The starting design was a 65-residue minibinder modelled against the major sperm protein of Strongyloides.

Target sequence: MENFLLKLKPFDMISFPKPIPGNITSESRLLIKNNGHERVAVKIKCTNNKMFKISPVYSTADVGEARLIRLIFITEHDVPMDGKHHFSIHVVPSPESETVCEAFTSERGKNPLIIRIPIFFEKELNRNNTEDKITYLYNEL

Starting binder: MNIYIFPIKSKNKELYNKAISILESLEKEGLFRLIPFDDKFFKALFDHVKAGGTFEEFKKSYLGI

Modelled complex:
């Protein structure tokens, strides 16, 4: 049975800021926390690995640990406006005695928890939206 | 399995960048395990950066170290 709790609403998105002319990347951050009862291995995938980079792609988290993930859009590509892009977060139980690769090639790796989060590109931010409560809305159970 | 996922966002880019910088510093020092990443934590973080506080000041005020 798949049991996961999103800290934010189920339909939340990865939001990339509008690329700044001259910059080669646009970045977003994702925090992942293991509130379960066992150590996990994490693998993050995207729909297009030419447009998007992930750092790190693989990680582990003991019970109570959190990881800050860099999500990167390569600005030489046109901003995709078709709404068809997402990140997929794959999670499997992983005892400390094994590597992440071993976890994902194991029998457990054949049926990972998969969480898909769609990607949104900010347009102009309507320059009148310069202050906001980014933090209060992201942390409800 | 209970995994929390937080896409971090802000419409205020300056506050966002400062908050991310503090989060990166907390991670680099191995302090994430001391942080609940709940609403109270994030409120404290953004209030601190809005007040112009430094990472070392946040470490002392929030973690007592």
């Amino acid at each position: 049975m798949e049991n996961f709790l999103l800290k934010l609403k189920p339909f939340d998105m990865i939001s990339f800021p509008k690329p700044i002319p001259g910059n080669i990347t646009s970045e977003s951050r994702l925090l992942i926390k293991n509130n379960g009862h066992e150590r996990v291995a994490v693998k993050i995938k995207c729909t297009n690995n030419k447009m998007f980079k992930i750092s790190p792609v693989y990680s582990t988290a003991d019970v109570g640990e959190a990881r800050l993930i860099r999500l990167i859009f390569i600005t030489e590509h046109d901003v995709p406006m078709d709404g068809k892009h997402h990140f997929s977060i794959h999670v499997v139980p992983s005892p400390e005695s094994e590597t992440v690769c071993e976890a994902f090639t194991s029998e457990r790796g054949k049926n990972p928890l998969i969480i898909r989060i769609p990607i949104f590109f900010e347009k102009e931010l309507n320059r009148n939206n310069t202050e906001d409560k980014i933090t209060y809305l992201y942390n409800e159970l | 399995m209970n995994i929390y996922i937080f896409p971090i966002k802000s419409k205020n880019k300056e506050l966002y960048n400062k908050a991310i910088s503090i989060l990166e510093s907390l991670e680099k020092e191995g302090l994430f395990r001391l942080i609940p990443f709940d609403d109270k934590f994030f409120k404290a973080l953004f209030d601190h950066v809005k007040a112009g506080g430094t990472f070392e000041e946040f470490k002392k005020s929030y973690l007592g170290i």

The binder's first strand paired with the target's backbone between Arg29 and Gly36, setting binder Met1, Ile3, Ile5 and Pro7 against largely hydrophobic side chains. Two helices and the loop between them added flanking contacts. All structures and binding effects described here were computed, and would need confirming by experiment. Each candidate was made from, and compared with, the best design so far, called the reference.

## Candidate 1

Asp39→Val pushed predicted binding upward and was kept. In the binder's second helix, the aspartate had rested against target Asn139, whereas valine found no lasting partner. Elsewhere, binder Arg33 gained salt bridges to target Asp62 and Glu65, so the benefit may have been indirect.

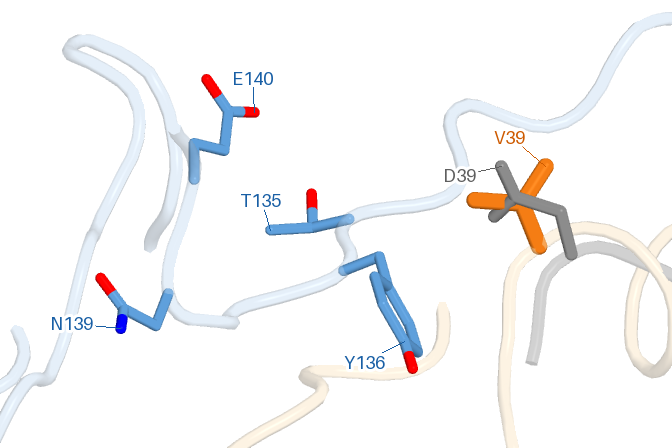
Asp39→Val near target Tyr136 and Asn139, with the old side chain gray, the new one orange and target residues blue. Dashes in these pictures mark polar contacts in a single prediction; the text follows the consensus of the predictions, so the two can differ.

## Candidate 2

Given Phe6→Pro, the candidate was expected to fall far short of the reference. Phenylalanine had lain against target Leu31 and hydrogen-bonded to it through the backbone; with proline, the binder could not be placed reliably. Proline lacks an amide hydrogen and probably disrupted the strand pairing.

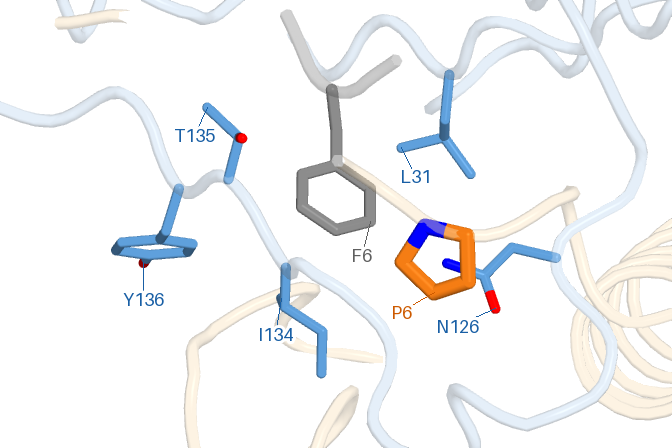
Phe6→Pro overlaid on the reference pose, near target Leu31 and Tyr136.

## Candidate 3

After Phe37→Tyr, computed affinity was much lower. Either ring, carried on the binder's loop, met target Leu31, Lys33 and Ala66, and the loop merely traded one backbone hydrogen bond for another. The contacts did not explain so large a loss.

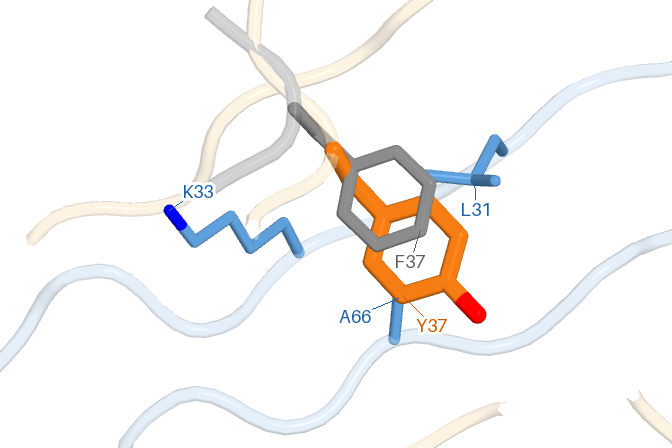
Phe37→Tyr beside target Leu31, Lys33 and Ala66.

## Candidate 4

With Phe42→Ile, modelled binding got worse. Isoleucine reached target Tyr136, where phenylalanine had made no persistent contact, so the cost was not evident at the interface. A β-branched residue may have suited the second helix less well.

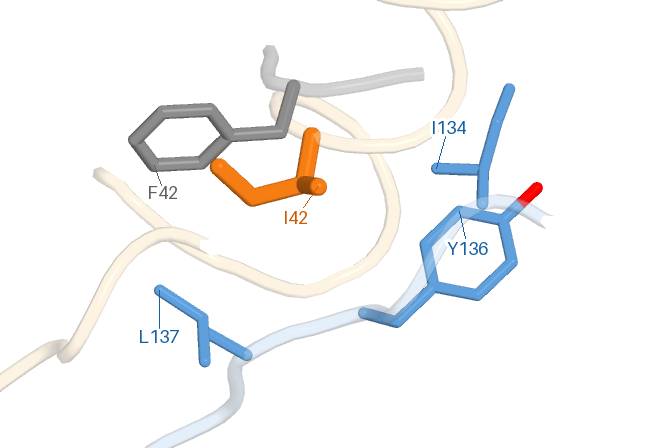
Phe42→Ile near target Ile134, Tyr136 and Leu137.

## Candidate 5

Phe46→Asn raised predicted binding and was carried forward. In the reference, this second-helix phenylalanine had no stable hold on the target. Asparagine settled against target Lys133 and Ile134 and hydrogen-bonded to the latter's backbone, suggesting that a small amide suited this stretch of accessible main chain.

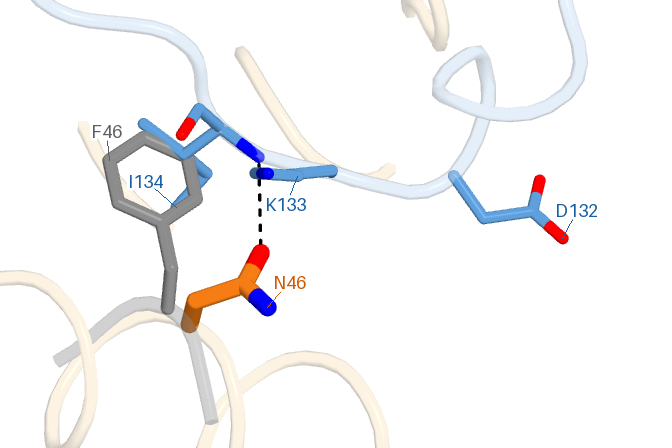
Phe46→Asn beside target Asp132, Lys133 and Ile134.

## Candidate 6

The reversal Val39→Asp was expected to leave binding far below that of the reference. Valine had only grazed target Tyr136, yet restoring aspartate left no dependable binding arrangement. An unwelcome charge seemed a likelier cause than lost packing.

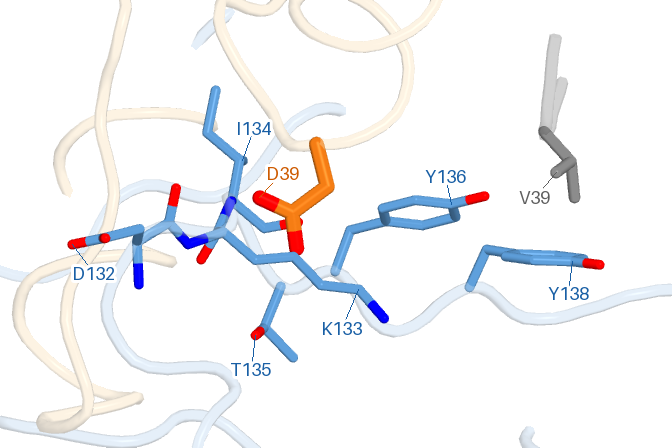
Val39→Asp overlaid on the reference pose, near target Tyr136 and Tyr138.

## Candidate 7

After Asn46→Asp, predicted affinity was sharply lower. Asparagine had bonded to the backbone of target Ile134, while the aspartate variant yielded no convincing complex. Although similar in shape, aspartate's side chain cannot donate a hydrogen bond, and target Asp132 may also have repelled it.

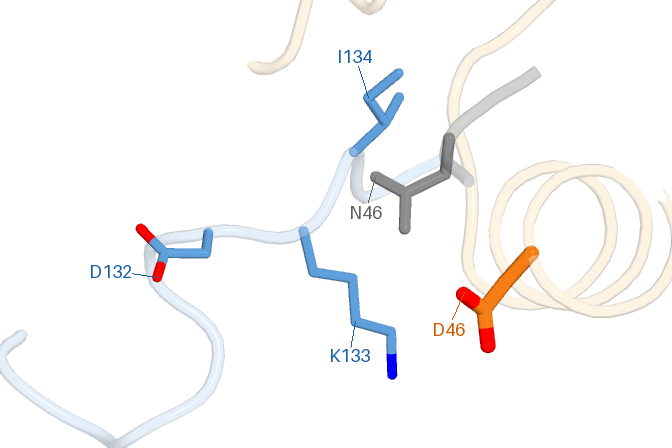
Asn46→Asp overlaid on the reference pose, beside target Asp132 and Ile134.

## Candidate 8

As for Asn2→Asp + Phe32→Tyr, computed binding worsened. Binder position 2 kept its backbone bonds to target Asn35 and Gly36. In the loop, phenylalanine had covered target Leu31, Ala66 and Leu68, but tyrosine retained only Ala66. A hydroxyl may have fitted this nonpolar patch poorly, though neither swap was tested alone.

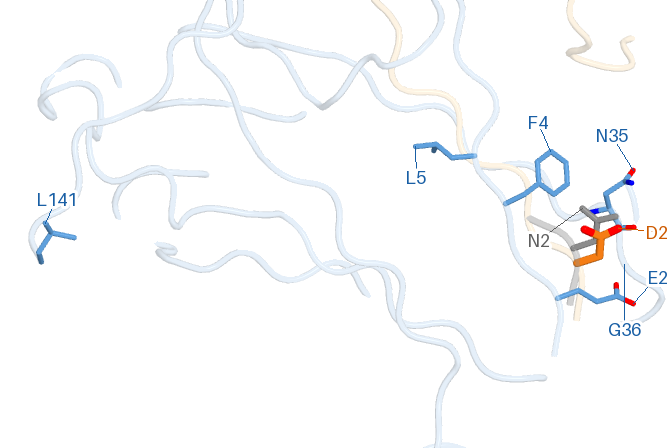
Asn2→Asp near target Asn35 and Gly36.

## Candidate 9

Arg33→Lys + Lys50→Leu pushed predicted binding downward. Lysine failed to keep the loop arginine's salt bridge to target Glu65, and leucine only brushed target Asp132, against which the second-helix lysine had rested. Either weakened contact with an acidic residue could have contributed.

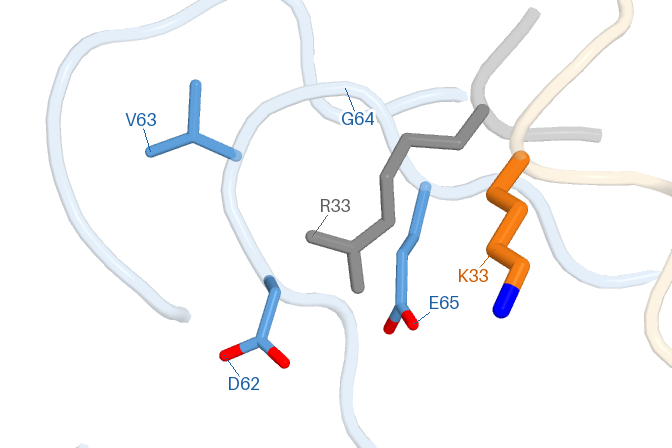
Arg33→Lys near target Asp62 and Glu65.

## Candidate 10

Given Phe6→Tyr + Lys50→Glu, the candidate was expected to bind less well than the reference. Tyrosine preserved the strand's contacts with target Leu31 and Tyr138, while position 50 exchanged target Asp132 for a salt bridge with target Lys133. Binder Lys9 and Leu15 lost contacts, which may have outweighed the new ion pair.

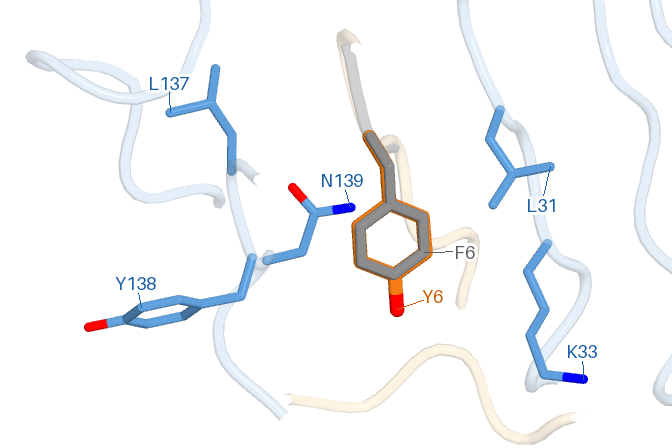
Phe6→Tyr beside target Leu31 and Tyr138.

## Candidate 11

After Ile5→Val + Ile35→Val, modelled affinity was far lower. The shorter strand residue no longer reached target Ile115, although it gained a backbone bond to target Asn139. In the binder's loop, position 35 lost its backbone bond to target Lys33, and binder Phe37 lost touch with the same lysine. Either shortening could have been responsible.

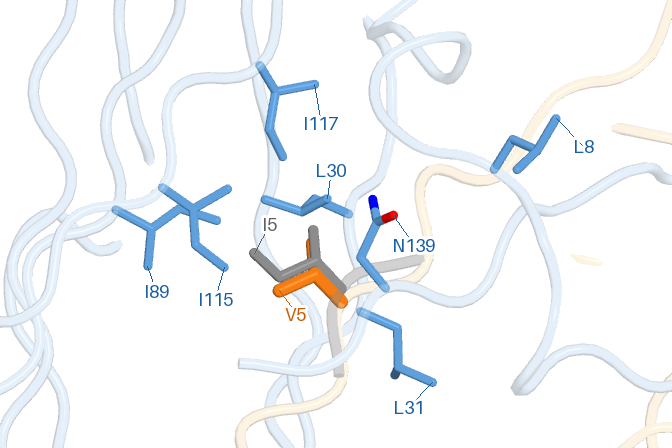
Ile5→Val among target Leu30, Ile89 and Ile115.

## Candidate 12

With Lys11→Arg + Ala19→Ser, predicted binding got worse. The loop lysine had lain against target Asn126 and Glu131, whereas arginine approached the like charge of target Arg127. In the first helix, serine gave up alanine's contact with target Ile134. Repulsion and lost packing were both plausible causes.

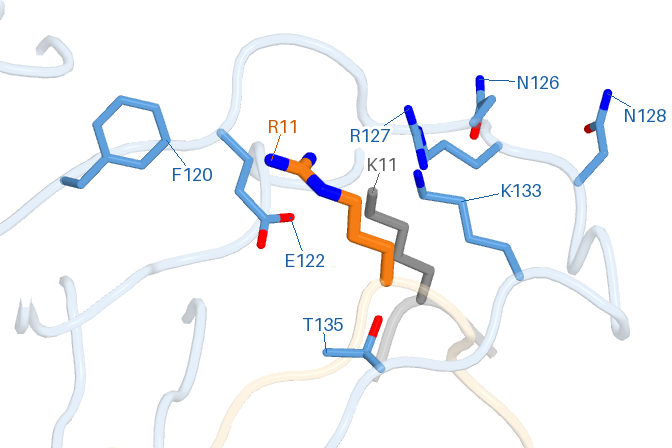
Lys11→Arg near target Asn126 and Arg127.

## Candidate 13

Ile3→Met + Pro7→Val moved computed binding upward, and both strand swaps entered the reference. Methionine kept isoleucine's contacts with target Asn34, Val40 and Val91, added target Ile32, Lys33 and Leu141, and formed a backbone bond to that leucine. Valine exchanged proline's packing against target Ile14, Leu30 and Leu137 for contact with target Phe11 and a backbone bond to target Leu137. Together they appeared to improve pairing with the target's C-terminal strand, perhaps through a longer side chain and a restored amide hydrogen.

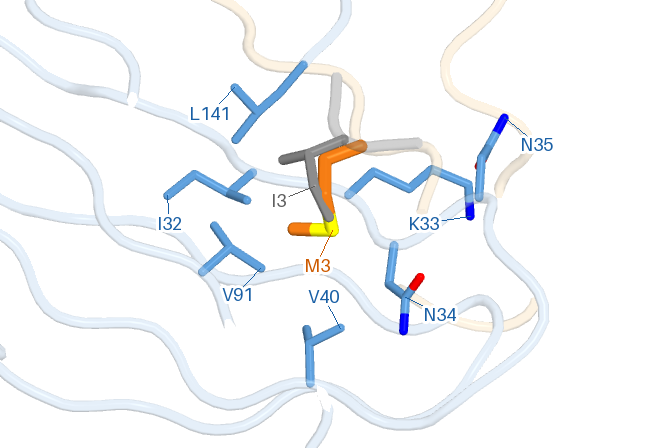
Ile3→Met among target Ile32, Val40, Val91 and Leu141.

## Candidate 14

Given Tyr4→Arg + Phe32→Met, the candidate was expected roughly to equal the reference, which stayed unchanged. On the strand, arginine replaced tyrosine's hydrogen bond to target Glu140 with a salt bridge but lost target Asn35. Methionine held target Ala66 and Leu68 without reaching Leu31. The swaps may have been individually neutral or may have cancelled.

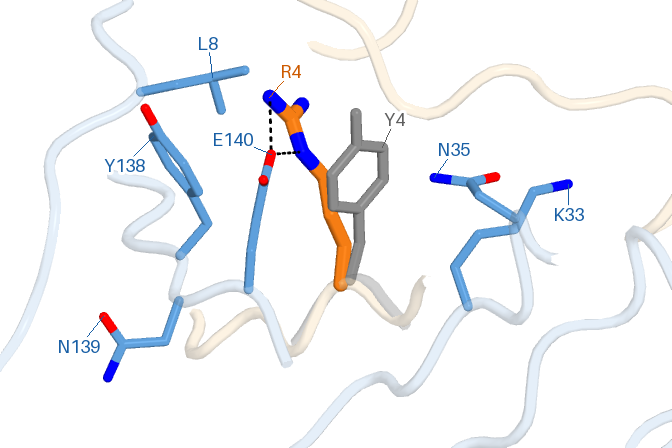
Tyr4→Arg near target Asn35, Tyr138 and Glu140.

## Candidate 15

After Phe42→Tyr, predicted affinity was about the same, and the swap was not kept. By now this helix phenylalanine lay against target Phe4 and Tyr136; tyrosine retained both and added target Leu5. The site seemed to tolerate a hydroxyl when the ring remained.

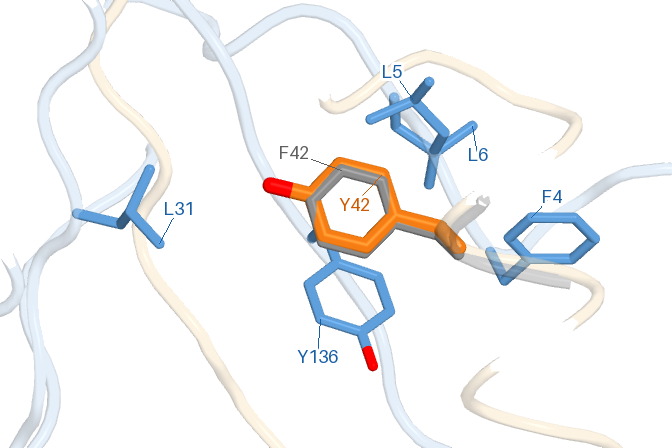
Phe42→Tyr beside target Phe4, Leu5 and Tyr136.

## Candidate 16

When it came to Ile20→Leu + Phe32→Met, modelled binding got much worse. The first-helix isoleucine had leaned on target Arg29, and phenylalanine on target Leu31, Ala66 and Leu68; the variant had no well-defined placement. Because binder Met32 had been tolerated in candidate 14, suspicion fell on the leucine, although its effect was not isolated.

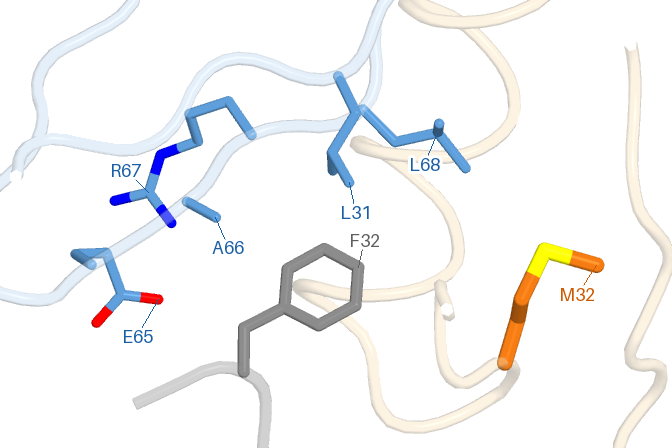
Phe32→Met overlaid on the reference pose, near target Leu31, Ala66 and Leu68.

## Candidate 17

Met3→Leu drove predicted binding steeply downward. Leucine kept target Ile32 and Val91 and the backbone bond to target Leu141, but lost packing against target Lys33, Asn34, Val40 and Leu141. Its shorter, branched side chain probably could not fill the site as methionine had.

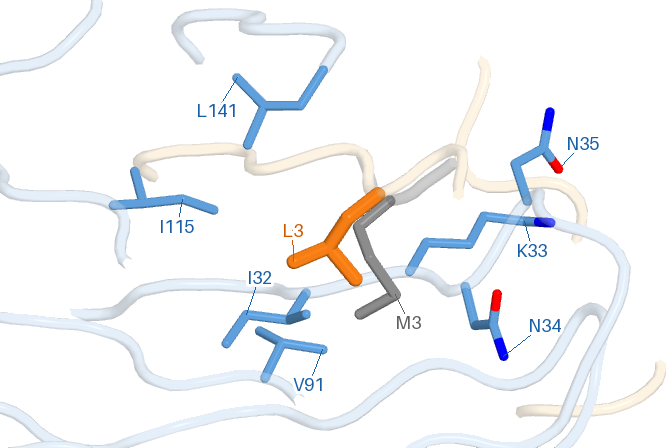
Met3→Leu among target Ile32, Asn34, Val91 and Leu141.

## The resulting design

Candidate 13 was the best overall, carrying Ile3→Met + Pro7→Val + Asp39→Val + Phe46→Asn, and was predicted to bind far better than the starting design.

Final binder: MNMYIFVIKSKNKELYNKAISILESLEKEGLFRLIPFDVKFFKALNDHVKAGGTFEEFKKSYLGI

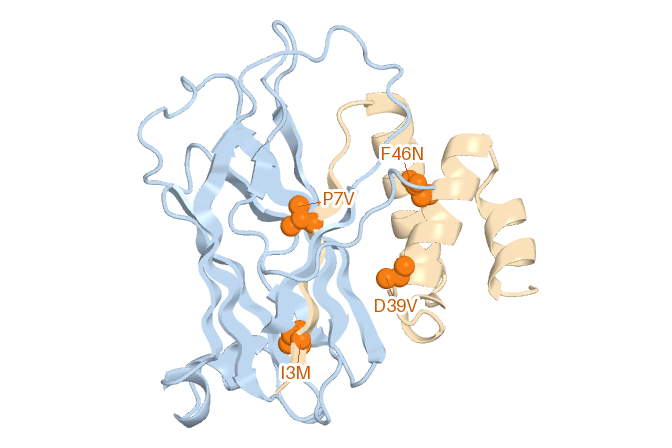
The final complex, with the target pale blue, the binder pale orange and side chains changed from the start as orange spheres.

The predictions favored a binder strand paired on both edges, with target Leu31 to Gly36 on one side and target Thr135 to Leu141 on the other. Hydrophobic side chains at binder positions 1, 3, 5 and 7 supplied much of its packing, with Met3 and Val7 the best combination tried.

Around that strand, they favored binder phenylalanines at 32 and 37 over target Leu31 and Ala66, an aromatic ring at binder position 42, uncharged valine at 39 and a neutral amide at 46. Paired swaps gave weaker grounds for keeping binder Ile5, Ile20 and Ile35, and for keeping Arg33 and Lys50 opposite the target's acidic residues. The clearest things to avoid in the binder were proline at 6, aspartate at 39 or 46, and two seemingly conservative choices, leucine at 3 and tyrosine at 37.